# Designing a helical minibinder against a YbjN domain-containing protein

The target was a YbjN domain-containing protein from Actinomycetes. Its binding site ran from an acidic helix, across a stretch of loop with exposed hydrophobic side chains, to a helix bearing arginines.

Target sequence: MTEPQRARGAGGSGFGGPTDDEIAATLAAQPAERWARLFSLAGALSPAGLQVPWGGGQKLAAGSVQVPHPLHGDAIDEVVALLYELKVIVVFDWQQWHRTTPLFPDGRGLAGAPVADAARLATTFVRGERFSDGAIHRAIETGALRAILDRLRRWFDDERPAA

Starting binder sequence: MSKKEKALKQLKKQLKILRKELEKNVKEFEESLKEIEKMLKEGKISKKERKKLIKNLERSFIRFLYEFDYDLEYAIEKYKKNQ

Modelled complex:
Amino acid sequence: MTEPQRARGAGGSGFGGPTDDEIAATLAAQPAERWARLFSLAGALSPAGLQVPWGGGQKLAAGSVQVPHPLHGDAIDEVVALLYELKVIVVFDWQQWHRTTPLFPDGRGLAGAPVADAARLATTFVRGERFSDGAIHRAIETGALRAILDRLRRWFDDERPAA
Amino acid sequence: MSKKEKALKQLKKQLKILRKELEKNVKEFEESLKEIEKMLKEGKISKKERKKLIKNLERSFIRFLYEFDYDLEYAIEKYKKNQ
């Protein structure tokens, strides 16, 4: 059994940031209960369940009023915060990386990729949303976010170093 | 202008942008809190609805703080790389 993953999965070498092994080690250091929290929220990630009234101009039903900042929590804000807390969101040149990876935009091939690429793809959508509203919602609709969460869950269940 | 001076100028520019984003987000948080309290006082929302709205506002602000920290780290790493 050959293990050439380091040569192919070292996406950080040309784009800055940590290596595949450094990313995997950092993810493994995070508390298991925080991973469990992320995966419990994954079941709420559907297009209908993640619709968020946004902006100061929309009036919500039943006597609600609009405010200038999103006041309606949705699973997206909590999931994004957890992705940051779990160190899934990594500092690297994600803007250049997403232009060259076949994993963007729909996550096809992620099941066979290093877990580090799940982190890089998640970073691309989370950071990309700062420049294009609704990027995370589109990742849900295309199945890319599901692919990311499935890859993280399989890593957590099957690949994370035993204690 | 040397490569080092150019990198420092770029870093200072990014720090100014980040400061403005932080100031804007703090101001928006304060304004949202005032509006929530106004709605409660006017009877437009219940105490339970107020609690939910404040919790959601907090979650949104915590997300912003993580994004801010990421942007700062990115700017610093880019500065280090460009020397």
């Amino acid at each position: 059994m050959t293990e050439p993953q380091r040569a192919r999965g070292a996406g950080g070498s040309g784009f800055g940031g940590p290596t595949d092994d450094e990313i995997a080690a950092t993810l493994a250091a995070q508390p298991a209960e925080r991973w469990a929290r992320l995966f419990s929220l994954a079941g709420a990630l559907s297009p209908a369940g993640l619709q968020v009234p946004w902006g100061g101009g929309q009036k919500l039903a039943a006597g609600s009023v609009q405010v200038p900042h999103p006041l309606h929590g949705d699973a997206i804000d909590e999931v994004v915060a957890l992705l940051y807390e779990l160190k899934v969101i990594v500092v690297f040149d994600w803007q250049q990386w997403h232009r060259t990876t076949p994993l963007f935009p729909d996550g096809r091939g992620l099941a066979g990729a290093p877990v580090a690429d799940a982190a890089r793809l998640a970073t691309t959508f989370v950071r990309g949303e700062r420049f294009s509203d609704g990027a995370i919602h589109r990742a849900i609709e295309t199945g890319a976010l599901r692919a990311i969460l499935d890859r993280l869950r399989r890593w957590f269940d099957d690949e994370r170093p035993a204690a | 202008m040397s490569k080092k001076e150019k990198a420092l100028k770029q870093l200072k520019k990014q720090l100014k942008i980040l400061r403005k984003e932080l100031e804007k987000n703090v101001k928006e948080f304060e304004e949202s809190l005032k509006e929530i309290e106004k709605m409660l006082k006017e009877g437009k929302i219940s105490k339970k609805e107020r609690k939910k709205l404040i919790k959601n506002l907090e979650r949104s602000f915590i997300r912003f703080l993580y994004e801010f920290d990421y942007d700062l780290e990115y700017a610093i790493e880019k500065y280090k790389k460009n020397q």

The 83-residue binder had two helices and met the target mainly through the second. Each design added substitutions to the working design, the best so far, and was compared with it. All structures and binding effects were computed with a model, and none was measured.

## The rim and the acidic helix

The first design changed E to V at position 21, in the binder's first helix, and K to E at position 44, in its loop. E21 had formed a salt bridge with target R130, while K44 had no stable partner. Predicted affinity fell. The binder shifted, E44 met target A62, and V21 had no lasting contact. Losing the salt bridge may have been the cost, though the substitutions were not tested separately.

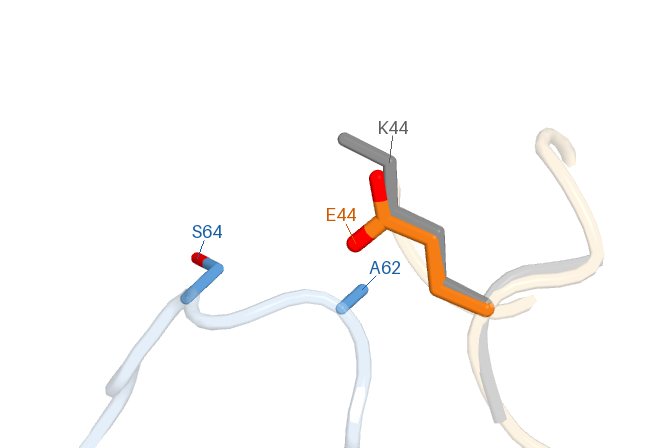
K to E at binder position 44 near target A62 and S64, with the old binder overlaid on the new pose, the old side chain gray, the new one orange and target residues blue. Dashes in these pictures mark polar contacts in a single prediction; a bond that most other predictions lack is treated as absent in the text.

Next came N to R at position 56 and R to Q at position 59, both in the second helix. N56 had been free of steady contacts, and R59 had paired with target E78. The design scored level with the start. R56 bridged to target D74 and Q59 disengaged, so one charge pair perhaps replaced another. The binder's R63 and Y66 also lost target E129 and A81, respectively.

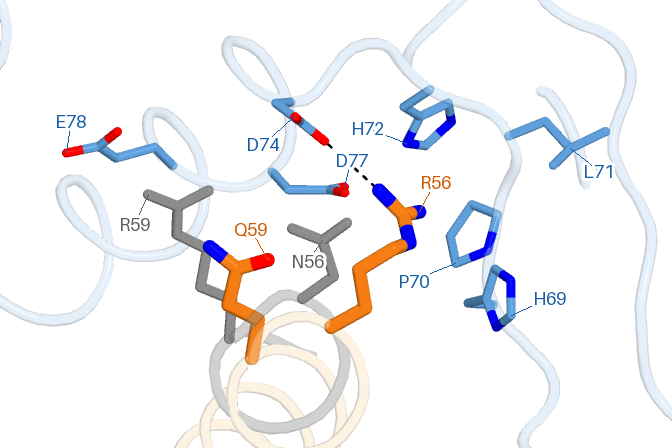
N to R at binder position 56 and R to Q at position 59, near target D74, D77 and E78.

K to A at position 48 shortened a second-helix side chain that had no regular contact with the target. The modelled interface was essentially unchanged. A48 stayed clear of the target too, as expected outside the site.

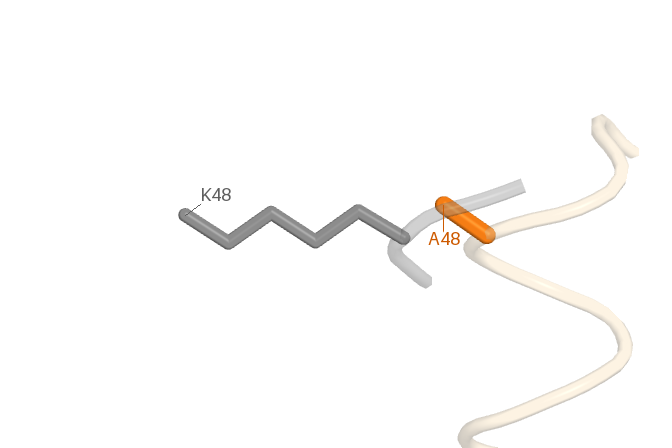
K to A at binder position 48, with no target residue close enough to draw.

## The middle of the binding helix

R to P at position 63 was combined with Y to R at position 66. R63 had lain against target V80 and formed salt bridges with D77 and E129. Y66 had rested on target A81, Y84 and E85, hydrogen bonding to E85. The calculation disfavored this design. P63 made no lasting contact, R66 kept only Y84, and the binder's E67 and Y70 slipped off that residue. Proline lacks the backbone NH needed for helical hydrogen bonding, so distortion may have compounded the loss of both side chains.

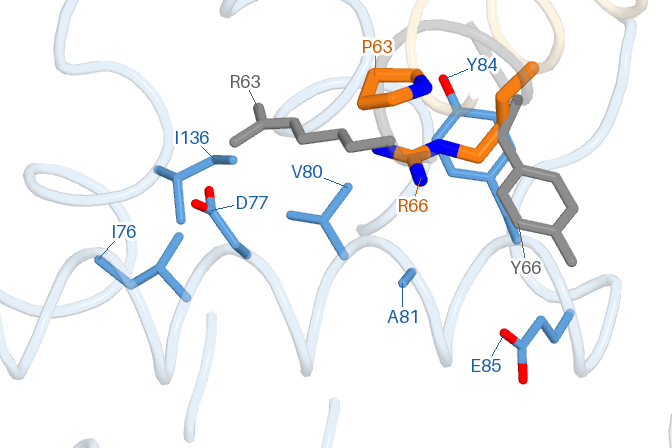
R to P at binder position 63 and Y to R at position 66, facing target D77, V80, A81, Y84 and E85.

Another design took N to Y at position 56, previously unengaged, and Y to I at position 74, which had touched target V91. Predicted affinity held about steady. Y56 lay along target G56 and G57 and hydrogen bonded to the G56 backbone, while I74 kept V91. In the shifted pose, binder Y66 lost its hydrogen bond to target E85, possibly offsetting the gain.

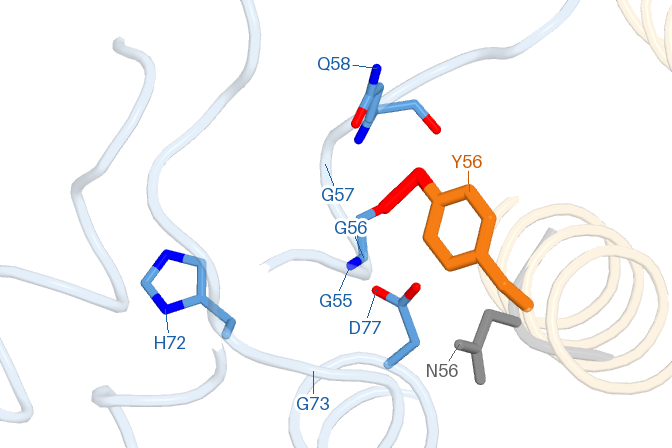
N to Y at binder position 56, beside target G55, G56 and G57.

N to H at the unengaged position 56 was then paired with Y to F at position 66, removing the hydroxyl that bonded to target E85. The result scored about the same as the start. H56 only grazed target D74, and F66 still covered A81, Y84 and E85. This suggested that the ring mattered more than its hydroxyl.

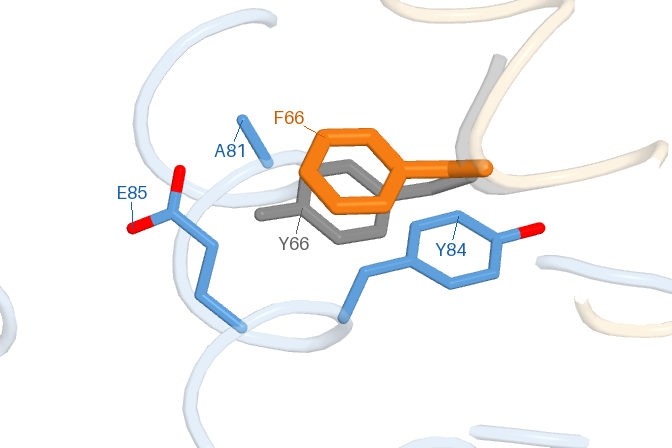
Y to F at binder position 66, against target A81, Y84 and E85.

K to A at position 81 altered the end of the binder's second helix, which had no stable hold on the target. The calculation showed no clear preference. The alanine also found no partner, although the pose moved and binder Y66 lost touch with target A81.

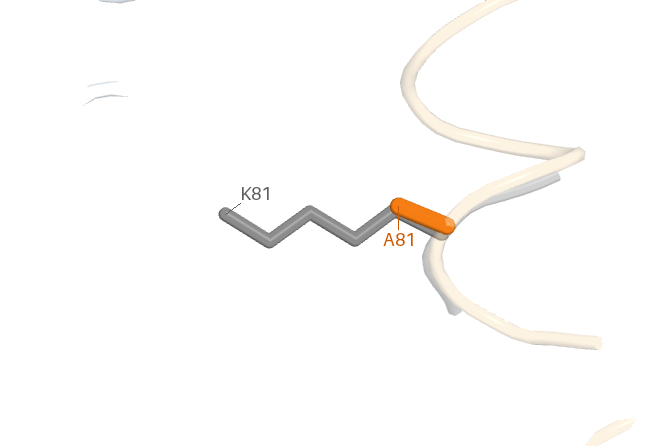
K to A at binder position 81, with no target residue within drawing range.

Y to H at position 66 put a smaller ring where tyrosine had covered target A81, Y84 and E85. Predicted affinity changed little. H66 retained A81 and Y84 but gave up E85, so a flat ring seemed sufficient even without that hydrogen bond.

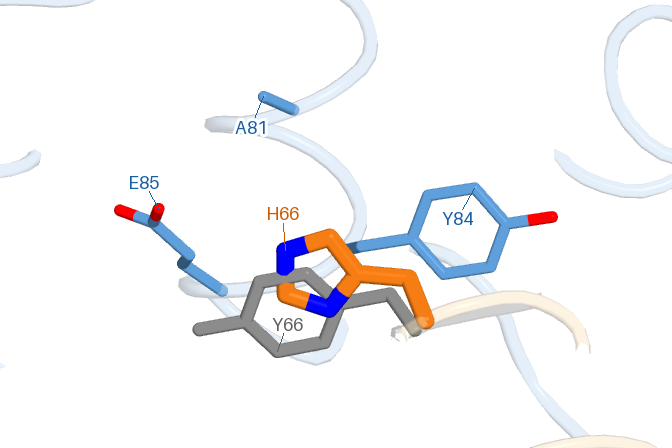
Y to H at binder position 66, near target A81, Y84 and E85.

R to K at position 59 and R to E at position 63 replaced the arginines that had paired with target E78 and with D77 and E129, respectively. The modelled interface deteriorated. The binder could not be placed reliably, leaving its contacts unknown. Repulsion between E63 and the target's carboxylates was a plausible cause.

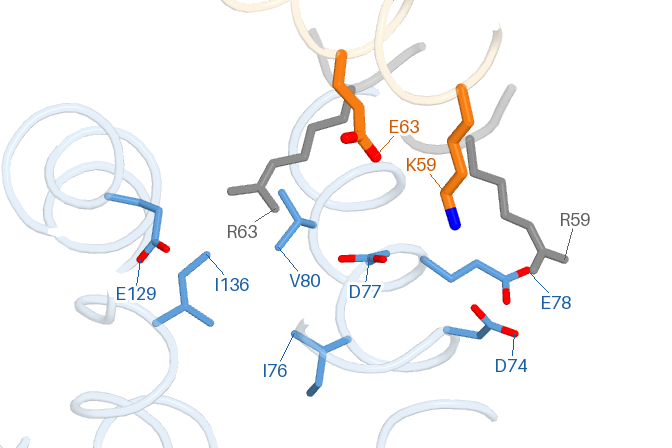
R to K at binder position 59 and R to E at position 63, with target D77, E78, V80 and E129.

The starting sequence, still the working design, next received N to H at position 56 and R to I at position 63. N56 had lacked a partner, whereas R63 had reached target D77, V80 and E129. Predicted affinity rose, and this became the working design. H56 touched target P70 and hydrogen bonded to D74, I63 settled against D77, V80 and A81, and binder R59 gained packing with E78. The small nonpolar patch at V80 and A81 probably suited a compact hydrophobic residue. H56 had also engaged more fully than before, so the credit could not be divided.

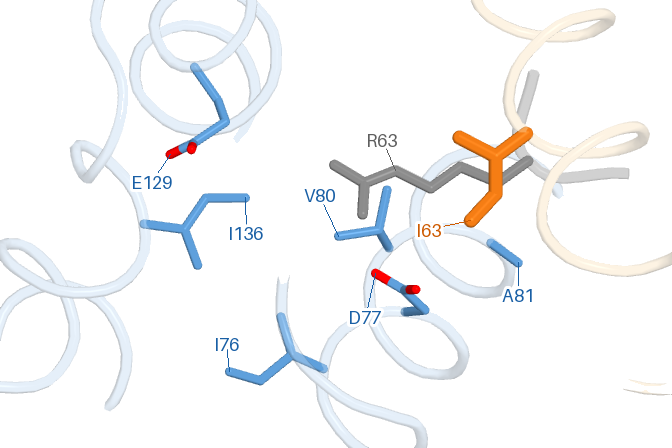
R to I at binder position 63, over target D77, V80 and A81.

Y to I at position 66 removed a ring that now lay on target Y84 and E85 and hydrogen bonded to E85. This scored far below the working design. I66 reached only Y84, and as the pose shifted, binder H56 lost its hydrogen bond and R59 its packing on the acidic helix. Since phenylalanine and histidine had been tolerated earlier, a branched side chain was probably a poor substitute for a flat ring.

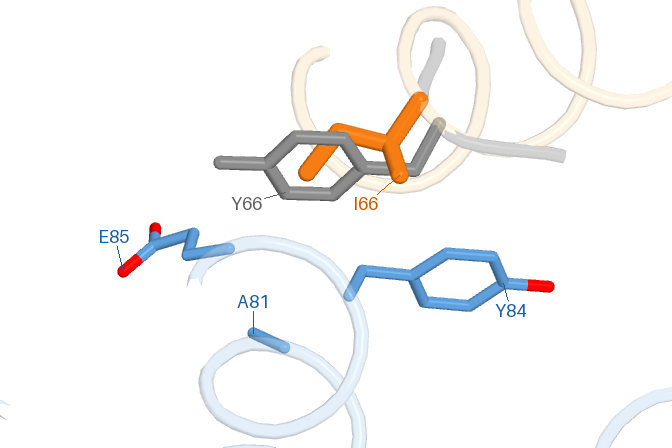
Y to I at binder position 66, facing target A81, Y84 and E85.

## The target's loops and arginines

E to L at position 35 changed a first-helix residue that had only brushed target S64 and V65. The modelled interface was no better or worse. L35 met target V67 and binder R59 gained a salt bridge with D74, but these contacts brought no evident benefit, and the substitution was not kept.

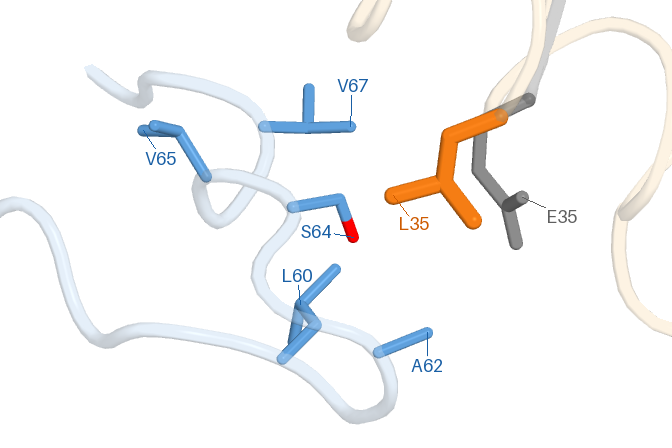
E to L at binder position 35, near target S64, V65 and V67.

Y to W at position 74 enlarged a ring that had contacted only target V91. The calculation favored it, and it joined the working design. W74 spread across target V91, F92 and D93, while binder Y70 gained a hydrogen bond to the F92 backbone. The broad indole likely covered more of this loop than tyrosine or isoleucine could.

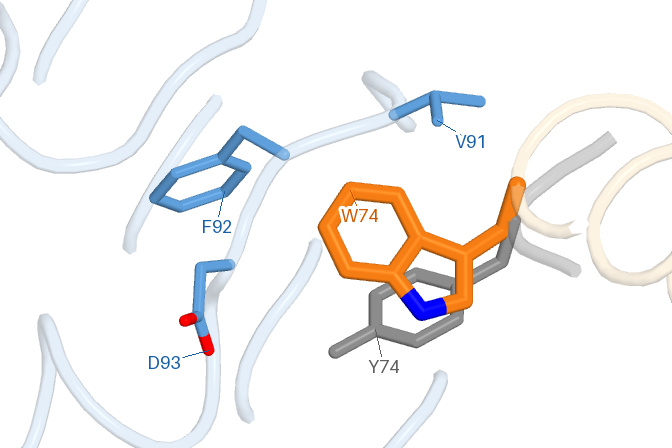
Y to W at binder position 74, along target V91, F92 and D93.

M to L at position 39, in the first helix, came with E to S at position 67, in the second. M39 had touched target V65, and E67 had leaned on target Y84 and R130, forming a salt bridge with R130. The modelled interface improved, and both substitutions were carried forward. L39 had no steady contact, while S67 hydrogen bonded to target R127 and R130. A small polar residue may have fitted beneath these arginines better than glutamate, though neither substitution was tested alone.

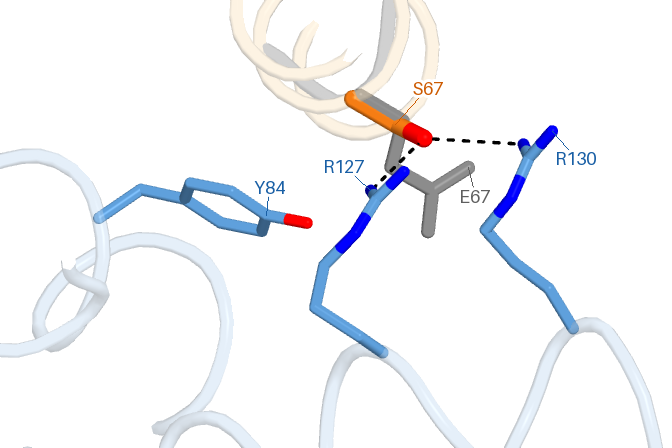
E to S at binder position 67, beside target Y84, R127 and R130.

L to Y at the now unengaged position 39 accompanied Y to N at position 70. Y70 had nestled among target I89, V90, V91, T123 and R127, hydrogen bonding to the V90 backbone. Predicted affinity fell sharply. Y39 reached target V65 and V67, but N70 kept only V91. Asparagine was most likely too short to fill the space or reach that backbone, and the new rim contacts did not compensate.

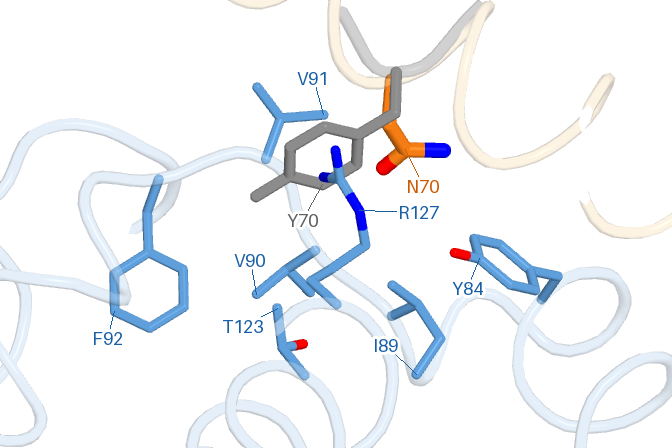
Y to N at binder position 70, among target I89, V90, V91, T123 and R127.

## Across the binding face

L to I at position 39, which was off the target, was joined by Y to M at position 66, which had spanned target A81, Y84 and E85. The design scored below the working design. I39 stayed clear, M66 held A81 and Y84 but lost E85, and binder H56 lost packing with target D74. Histidine at 66 had kept the same partners without penalty in the starting binder, which again pointed to ring shape as the likely difference.

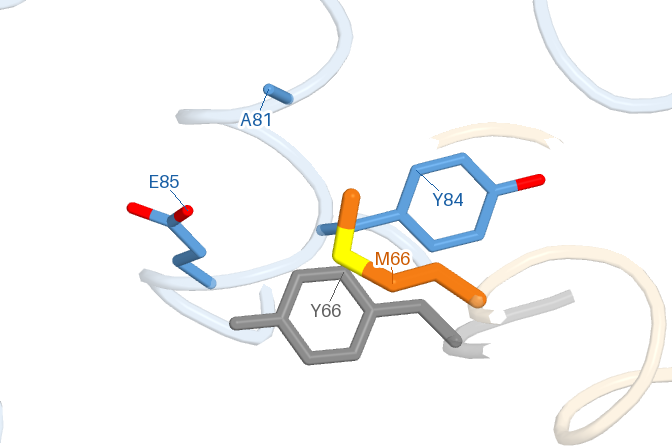
Y to M at binder position 66, near target A81, Y84 and E85.

I to L at position 63 and E to K at position 73 followed. I63 had sat on target D77, V80 and A81, and E73 on target V91. Predicted affinity stayed about level, and neither was adopted. Both new residues kept those partners, although binder R59 lost packing with target E78. Either aliphatic shape apparently served at 63, and charge seemed unimportant at 73.

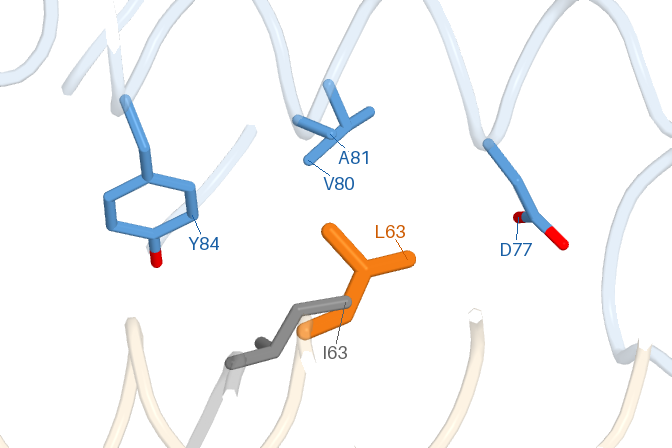
I to L at binder position 63, against target D77, V80 and A81.

S to E at position 67 was combined with W to E at position 74. S67 had hydrogen bonded to target R127 and R130, and W74 had covered target V91, F92 and D93. This combination was disfavored by the calculation. E67 touched target Y84 and R130 without a salt bridge, E74 kept only V91, and binder Y70 lost T123. Losing the serine's bonds, losing the indole and bringing an acid near target D93 could each have contributed.

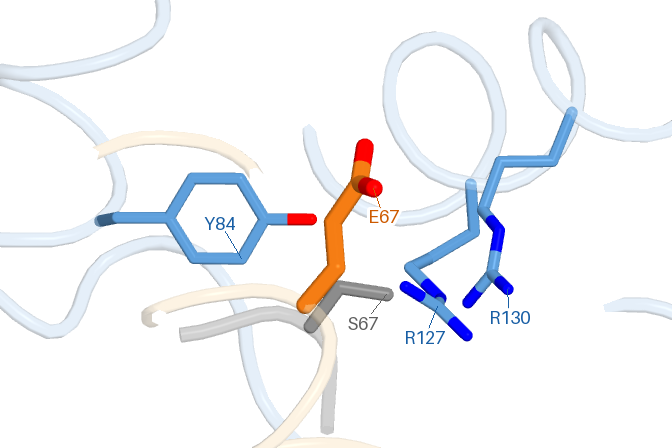
S to E at binder position 67, near target Y84, R127 and R130.

## What the target wants

The best design carried L39, H56, I63, S67 and W74. It scored far above the start, with a confidently predicted interface.

Final binder sequence: MSKKEKALKQLKKQLKILRKELEKNVKEFEESLKEIEKLLKEGKISKKERKKLIKHLERSFIIFLYSFDYDLEWAIEKYKKNQ

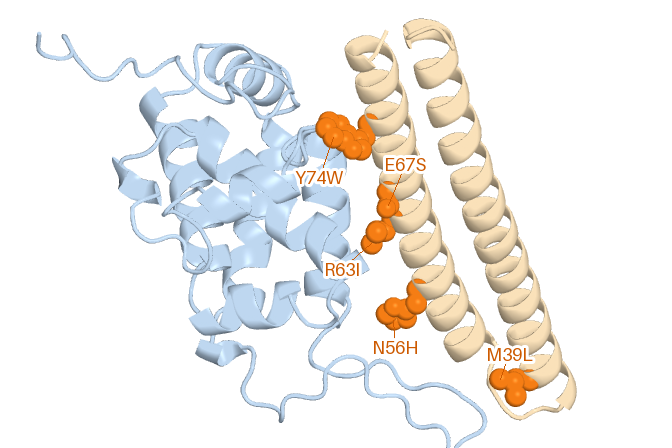
The final complex, with the target pale blue, the binder pale orange and the side chains that differ from the start as orange spheres.

The predictions favored a binding helix with aromatic residues at three positions: a flat ring at 66 against target Y84, tyrosine at 70 reaching the target's V90 backbone, and tryptophan at 74 over target V91 to D93. Isoleucine or leucine at 63 suited target V80 and A81.

Polar contacts surrounded this core in the favored model. Binder H56 bonded to target D74, R59 lay along the acidic helix, and S67, D71 and E21 engaged the target's arginines, although D71 was never varied.

The calculations argued against non-aromatic residues at 66. From paired substitutions, they also cautioned against proline or glutamate at 63, a short side chain at 70, glutamate at 67 and 74, and removing E21. Binder positions 48 and 81 tolerated alanine, and extra contacts with the target loop around A62 to V67 brought no evident predicted gain.